Edits to a minibinder against a Saprospirales DUF2147 domain-containing protein

Target sequence, possibly a single domain of the protein: MKKSVFCFLLSLVTVACMGQQKITGMWKNIDDEDGKEKSHIQIFEKNGKLHAKVVKLLANATVRVCEKCSGANKNKPIEGMEILWDLKKVSDKEYEDGKILNPKNGKEYDCFISLVEPNKLKVRGYMGVSMFGKTQYWYRVN

Starting binder, 65 residues: QLIEKIKKVLRYIFKNNGVEDNEAVVEKGVAALLKAKEDGDLDFVFDGISKEAYEKMKELLDELQ

The two are predicted to dock like this:
Amino acid sequence: MKKSVFCFLLSLVTVACMGQQKITGMWKNIDDEDGKEKSHIQIFEKNGKLHAKVVKLLANATVRVCEKCSGANKNKPIEGMEILWDLKKVSDKEYEDGKILNPKNGKEYDCFISLVEPNKLKVRGYMGVSMFGKTQYWYRVN
Amino acid sequence: QLIEKIKKVLRYIFKNNGVEDNEAVVEKGVAALLKAKEDGDLDFVFDGISKEAYEKMKELLDELQ
């Protein structure tokens, strides 16, 4: 009797925890041109702001070094590189006023992100006004 | 004079994309266009904007030289 009730309560707790949707965690980036995964990206919190780092660069990624970066990132491997930083929380699903680095051209853009579905993240890089830019989608790695 | 033509085209682009006509936003837009031209990044800025609007704006930006 007591063991059955305890197991039932534990099952309820685990189901409830599985329903949480956080932007932090592991995401995969898919190339718009060929539809293939290029990297795995970890989004993490640092001082109340979101950052992201390339934790794995897949074998089909052709650009593997940031030759066009300036400063400390110049000629550094893209795997391990922080590419997104200083995103400020607007809501549980939206962070804005951050920066994103494109390692292919070494350029930094203004950035916002929003969780559009539980496992789909909109990532928009822009210049000055948010309409001047490009959107990519990252997908949660489970 | 040429800047005013650029602003006029930019306001048209904003209107067609649901961006509110605000002088501060237009000024940010002009600054972004000038920087993107200098950096060779106009394709990034105009991703998802009509080809006609892009070509008209590029023509005006090229006249600034």
């Amino acid at each position: 009797m007591k063991k059955s009730v305890f197991c039932f309560l534990l099952s309820l707790v685990t189901v409830a925890c599985m329903g949480q949707q956080k932007i932090t965690g592991m995401w995969k980036n898919i190339d718009d041109e060929d539809g293939k995964e290029k990297s795995h990206i970890q989004i993490f919190e640092k001082n109340g702001k979101l950052h992201a780092k390339v934790v794995k660069l897949l074998a089909n990624a052709t650009v593997r070094v940031c030759e066009k970066c300036s400063g400390a990132n110049k000629n550094k491997p893209i795997e391990g590189m922080e590419i997104l930083w200083d995103l400020k929380k607007v809501s549980d699903k939206e962070y804005e006023d951050g920066k994103i680095l494109n390692p292919k051209n070494g350029k930094e853009y203004d950035c916002f992100i929003s969780l559009v579905e539980p496992n789909k993240l909109k990532v928009r890089g822009y210049m000055g006004v948010s309409m001047f830019g490009k959107t990519q989608y990252w997908y949660r790695v489970n | 004079q040429l800047i005013e033509k650029i602003k006029k085209v930019l306001r048209y682009i904003f209107k067609n994309n649901g961006v509110e006509d605000n002088e501060a936003v237009v000024e940010k837009g002009v600054a972004a266009l000038l920087k993107a031209k200098e950096d060779g990044d106009l394709d990034f800025v105009f991703d998802g904007i009509s080809k006609e609007a892009y070509e008209k704006m590029k023509e005006l930006l090229d006249e600034l030289q």

The site comprised a largely hydrophobic target loop, Met127 to Phe132, and neighbouring strand residues including Lys107, Tyr109, Gly133 and Lys134. Residues numbered above 100 are the target's, and all edits were to the binder. Every structure and binding effect described here was computed, and none was measured. Each mutant was built on and compared with the incumbent, the best design up to that point.

I13N/D41W/V45Y replaced Ile13, which touched Met131; Asp41, which formed a salt bridge with Lys107 and a hydrogen bond with Tyr109; and Val45, which met Met127 and Phe132. The predicted loss was large. No reliable pose emerged, but losing the charge pair and crowding the loop were plausible causes.

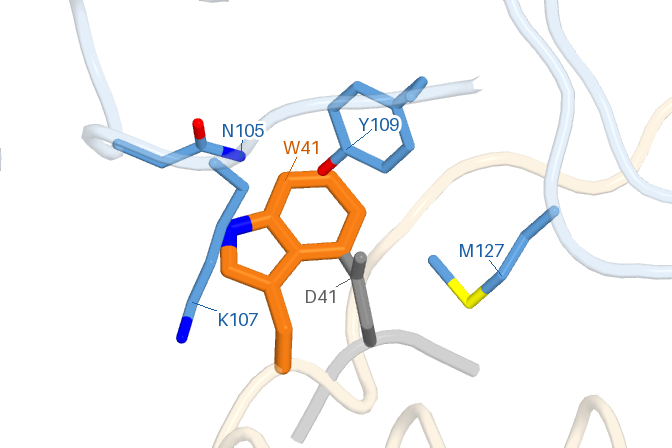
D41W near target Asn105, Lys107, Tyr109 and Met127, with the old side chain gray, the new one orange and target residues blue. The close-ups each come from a single predicted structure, whose polar contacts are dashed; the discussion ignores those that don't recur across predictions.

In V19E/G48N, the original valine lay against Met131, while the glycine had no stable contact. Computed binding went down. Glu19 still met Met131, Asn48 grazed Arg124 and Gly133, and binder Ile49 left Phe132. A carboxylate may have been a poor neighbour for the nonpolar methionine.

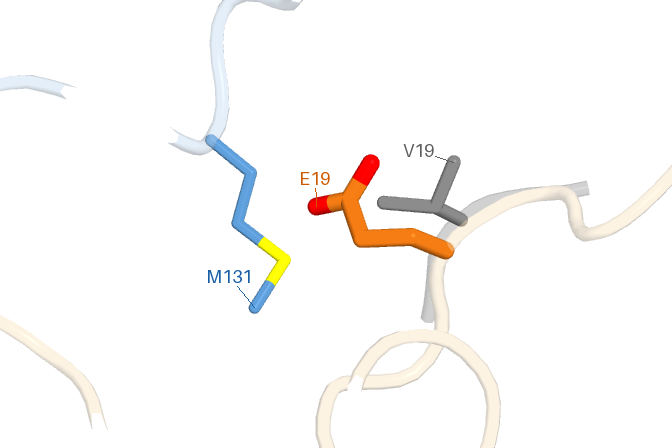
V19E beside target Met131.

E20D/I49M changed a glutamate with no steady partner and an isoleucine resting on Phe132. Predicted binding was essentially unchanged, and the incumbent stayed. Met49 reached both Met131 and Phe132, its flexibility perhaps offsetting the added contact.

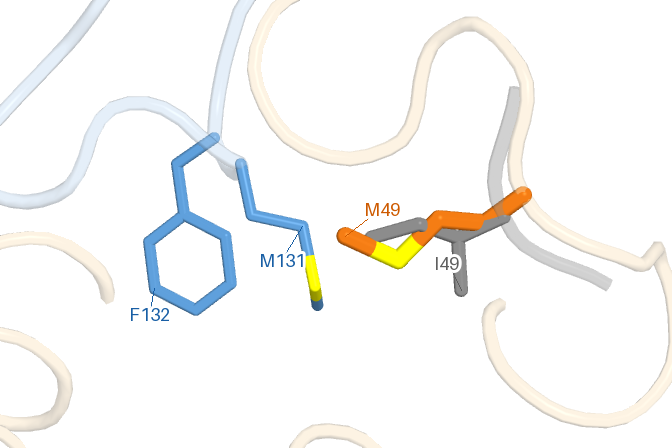
I49M with target Met131 and Phe132.

V25M/L33I/D39Y altered the second helix, where Val25 grazed Val129, Leu33 met Phe132 and the Asp39 backbone hydrogen-bonded to Lys107. The predicted effect was neutral, and the edits were not kept. Met25 and Tyr39 gained packing against Val129 and Lys107, respectively, and Ile33 retained Phe132. Contacts lost by binder Phe14 and Ala32 may have cancelled any benefit.

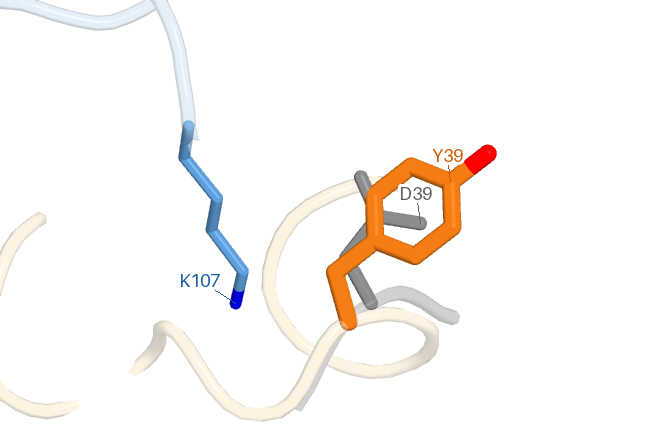
D39Y beside target Lys107.

A36S/D47S/I49V replaced residues touching Met127, Lys134 and Phe132, respectively. It was predicted to weaken binding. Ser47 hydrogen-bonded to the Gly133 backbone, but Ser36 and Val49 only brushed the target, and binder Lys35 and Phe44 lost Met127. Thinner hydrophobic cover probably outweighed the new bond.

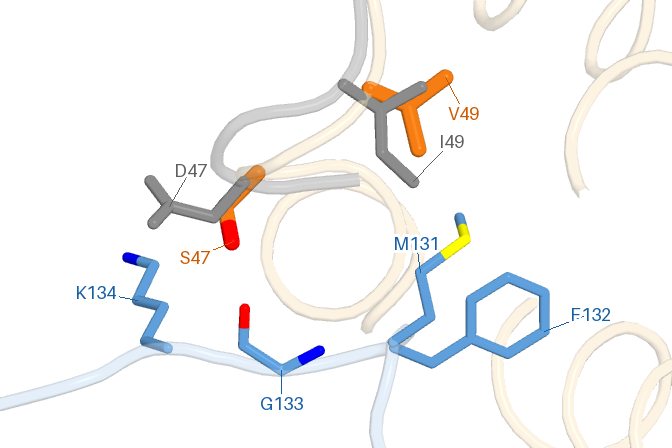
D47S and I49V along target Met131 to Lys134.

In L2T/N17H/I49F, Leu2 had no lasting contact, Asn17 touched Met131 and Ile49 touched Phe132. A predicted gain made this mutant the incumbent. Thr2 remained free of the target, His17 kept Met131, and Phe49 spanned Met131 and Phe132. A rigid ring may have covered this pair better than methionine had, although the edit was not tested alone.

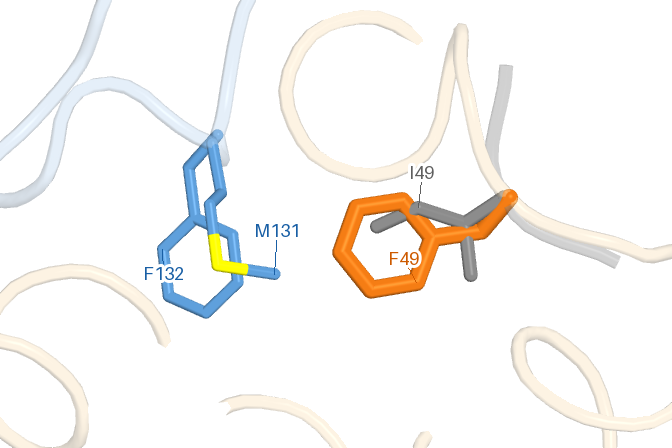
I49F with target Met131 and Phe132.

F14R/F44H/F49Y exchanged three phenylalanines: Phe14 on Val129 and Met131, Phe49 on Met131 and Phe132, and Phe44 amid Tyr109, Gly125 to Met127, Gly133 and Lys134. Computed binding fell sharply. The binder could not be placed reliably, possibly because all three replacements brought polar groups to nonpolar contacts.

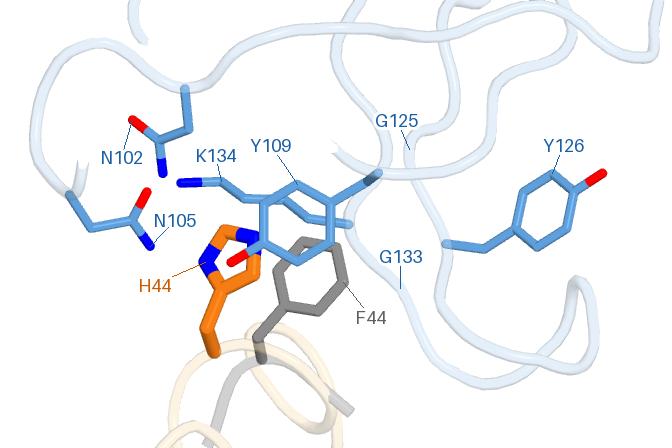
F44H among target residues including Tyr109, Tyr126 and Lys134.

F14V/K28S shortened Phe14, on Val129 and Met131, and Lys28, on Gly128 and Val129. The predicted effect was strongly negative. Ser28 hydrogen-bonded to the Val129 backbone, but Val14 kept only Met131, and binder Leu33 and Ala36 lost their loop contacts. The smaller side chains may have let the second helix shift.

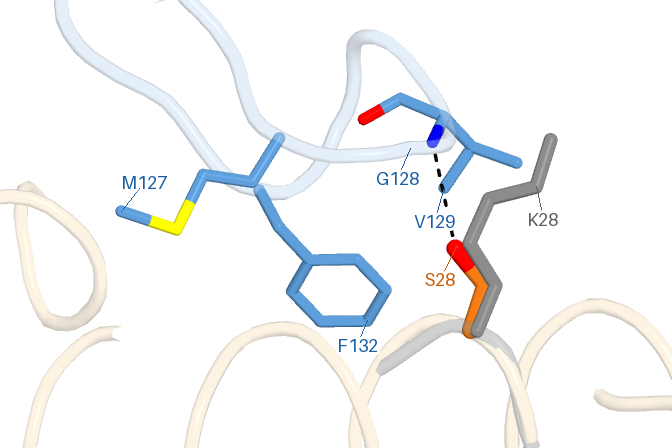
K28S near target Met127, Gly128, Val129 and Phe132, with the old binder superposed on the new pose.

L10R/F14W/D41N changed Leu10, which touched Phe132, along with Phe14 on Val129 and Met131 and Asp41 on Lys107, Tyr109 and Met127. A large predicted loss followed. Neither Arg10 nor Trp14 held a contact, and Asn41 kept the Tyr109 hydrogen bond without the salt bridge. Lost packing and lost charge pairing probably both contributed.

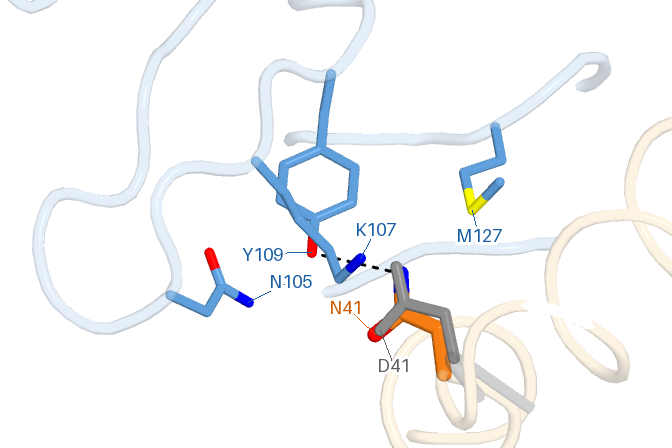
D41N near target Lys107, Tyr109 and Met127.

H17N/A36L/V45G replaced His17 on Met131, Ala36 on Met127, and Val45 on Met127 and Phe132. It was predicted to weaken binding greatly. Asn17 and Leu36 kept their partners and Gly45 made a backbone hydrogen bond with Gly133, but the valine's packing vanished and binder Phe44 left Met127. Bulk at position 36 apparently could not make up for a gap at 45.

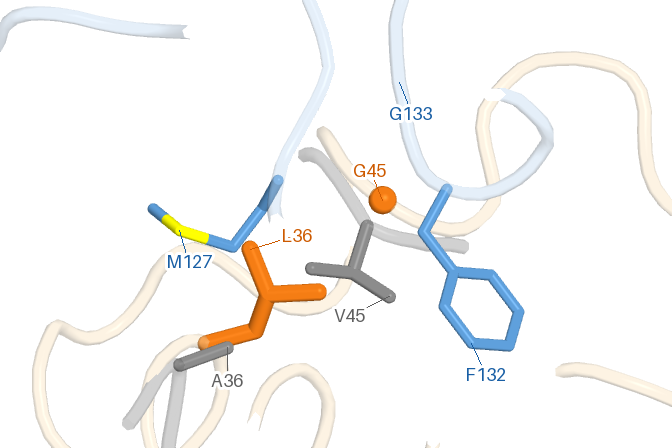
V45G and A36L with target Met127, Phe132 and Gly133.

In G29A/D39E, Gly29 had skimmed Val129 and Phe132, and Asp39 had bonded to Lys107 through its backbone. Computed binding went up, and both edits were carried forward. Ala29 settled against both loop residues, while Glu39 preserved the backbone bond. The added methyl plausibly filled a small space and steadied the helix, though a contribution from Glu39 could not be excluded.

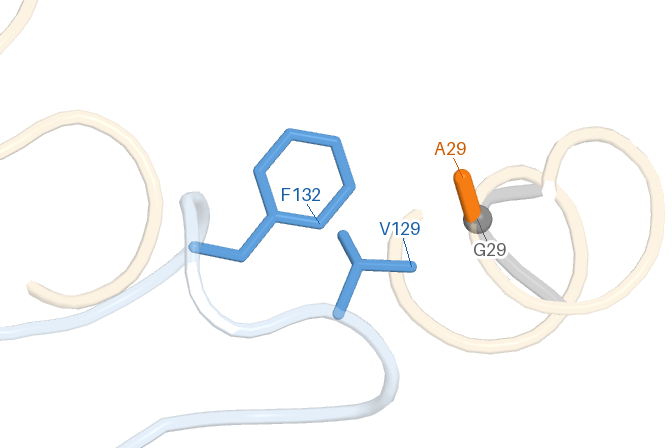
G29A with target Val129 and Phe132.

K28R/A29L/F44M altered Lys28 on Gly128 and Val129, Ala29 on Val129 and Phe132, and Phe44 on the broad patch beside Tyr109. The predicted loss was severe, with no dependable pose. Leucine may have overfilled the space that suited alanine, and methionine lacked the ring's flat face.

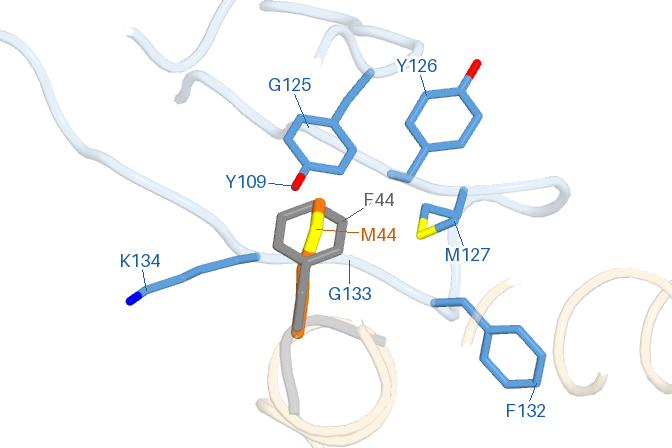
F44M among target residues including Tyr109, Met127 and Phe132.

F14L/V25Y/V45H replaced Phe14, now touching only Met131; Val25, grazing Val129; and Val45, which met Met127 and Phe132 and shared a backbone bond with Gly133. Computed binding dropped steeply. Tyr25 engaged Val129 and Met131, but His45 merely brushed Lys134, and binder Phe46 took over the valine's packing partners. This suggested an unfavourable rearrangement around the larger, more polar histidine.

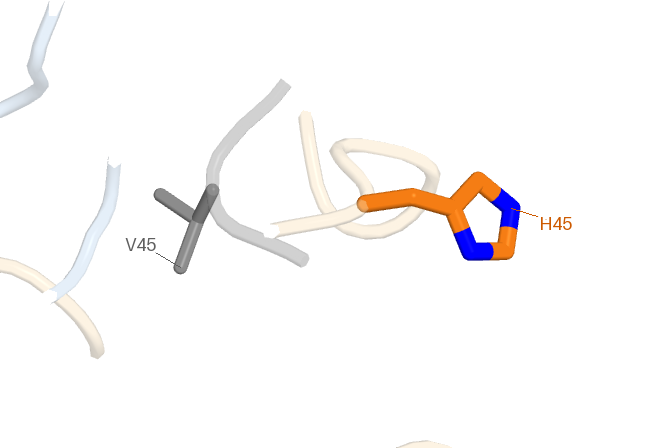
V45H, with the old binder superposed on the new pose.

A32E/E39D/F49Q changed Ala32 on Met127 and Phe132, Glu39 with its backbone bond to Lys107, and Phe49 on Met131 and Phe132. The predicted effect was strongly negative, and the pose was uncertain. Since Asp39 had been accommodated earlier, the likelier cause was placing polar side chains against the hydrophobic loop.

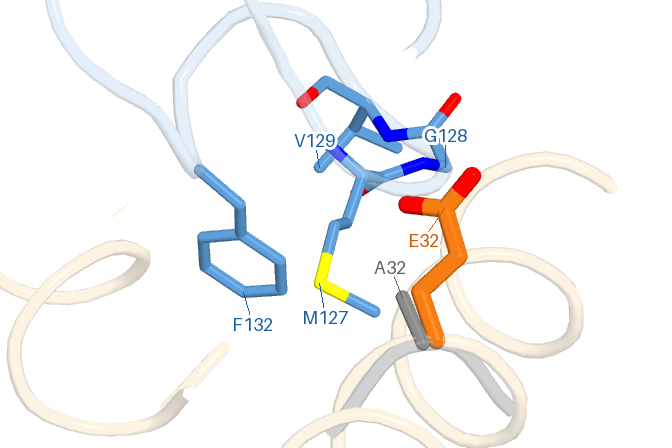
A32E near target Met127, Gly128, Val129 and Phe132, with the mutant superposed on the earlier pose.

F14W/K28Q/D47W replaced Phe14 on Met131, Lys28 on Gly128 and Val129, and Asp47 on Lys134. The result was a predicted loss. Those contacts all persisted, Gln28 hydrogen-bonded to the Gly128 backbone and Trp47 added Thr135, while binder Ala32 lost Met127. The contacts did not clearly explain the decline.

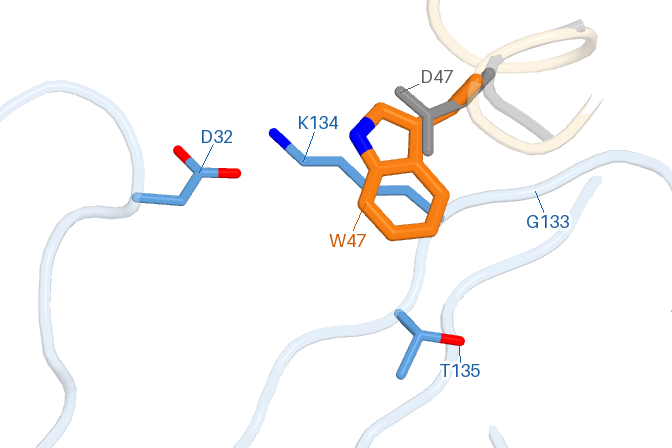
D47W near target Asp32, Gly133, Lys134 and Thr135.

I13L/V25N/G40D changed residues in glancing contact with Met131, Val129 and Lys107, respectively. The mutant was predicted to strengthen binding and became the incumbent. Leu13 now lay against Met131, and Asn25 and binder Val19 met Val129 as Lys28 left it. Closer loop packing may have helped, as might attraction between Lys107 and Asp40, which still hardly touched; no edit was isolated.

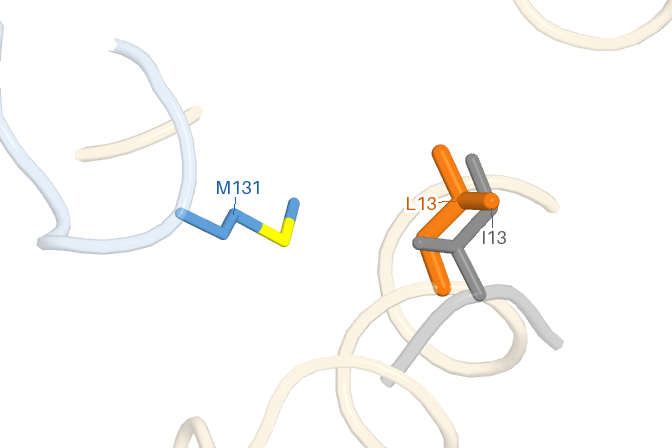
I13L beside target Met131.

The best design overall carried L2T/I13L/N17H/V25N/G29A/D39E/G40D/I49F, with a confidently modelled interface and a large predicted gain over the start.

Its sequence: QTIEKIKKVLRYLFKNHGVEDNEANVEKAVAALLKAKEEDDLDFVFDGFSKEAYEKMKELLDELQ

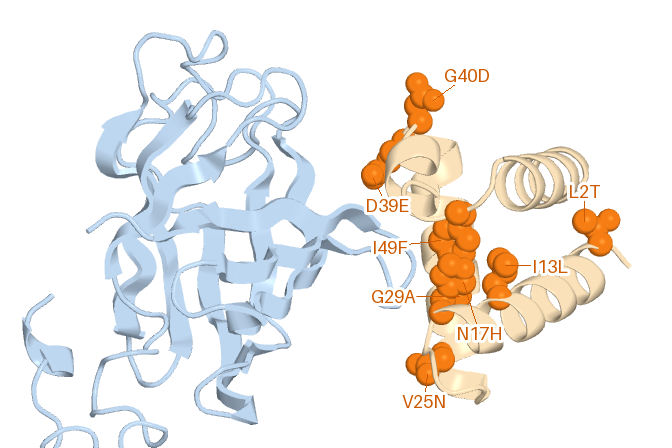
The final complex, with the target pale blue, the binder pale orange and side chains differing from the start as orange spheres.

The predictions favored a close, mostly nonpolar fit around the target loop: Leu13, Phe14, His17 and Val19 at Met131; Leu10, Leu33 and Phe49 at Phe132; Val45 against Met127 and Phe132; and small alanines at 29, 32 and 36. On the strands, they favored aromatic Phe44 and acidic Asp41, the latter paired with Lys107 and Tyr109. Position 39, bonding through its backbone, tolerated varied side chains. Although edits always came in groups, the predicted losses argued against replacing Phe14, Asp41, Phe44 or Val45, adding bulk at 29 or 36, or introducing charge at 10, 19 or 32. New hydrogen bonds to the target backbone did not appear to compensate for lost hydrophobic packing.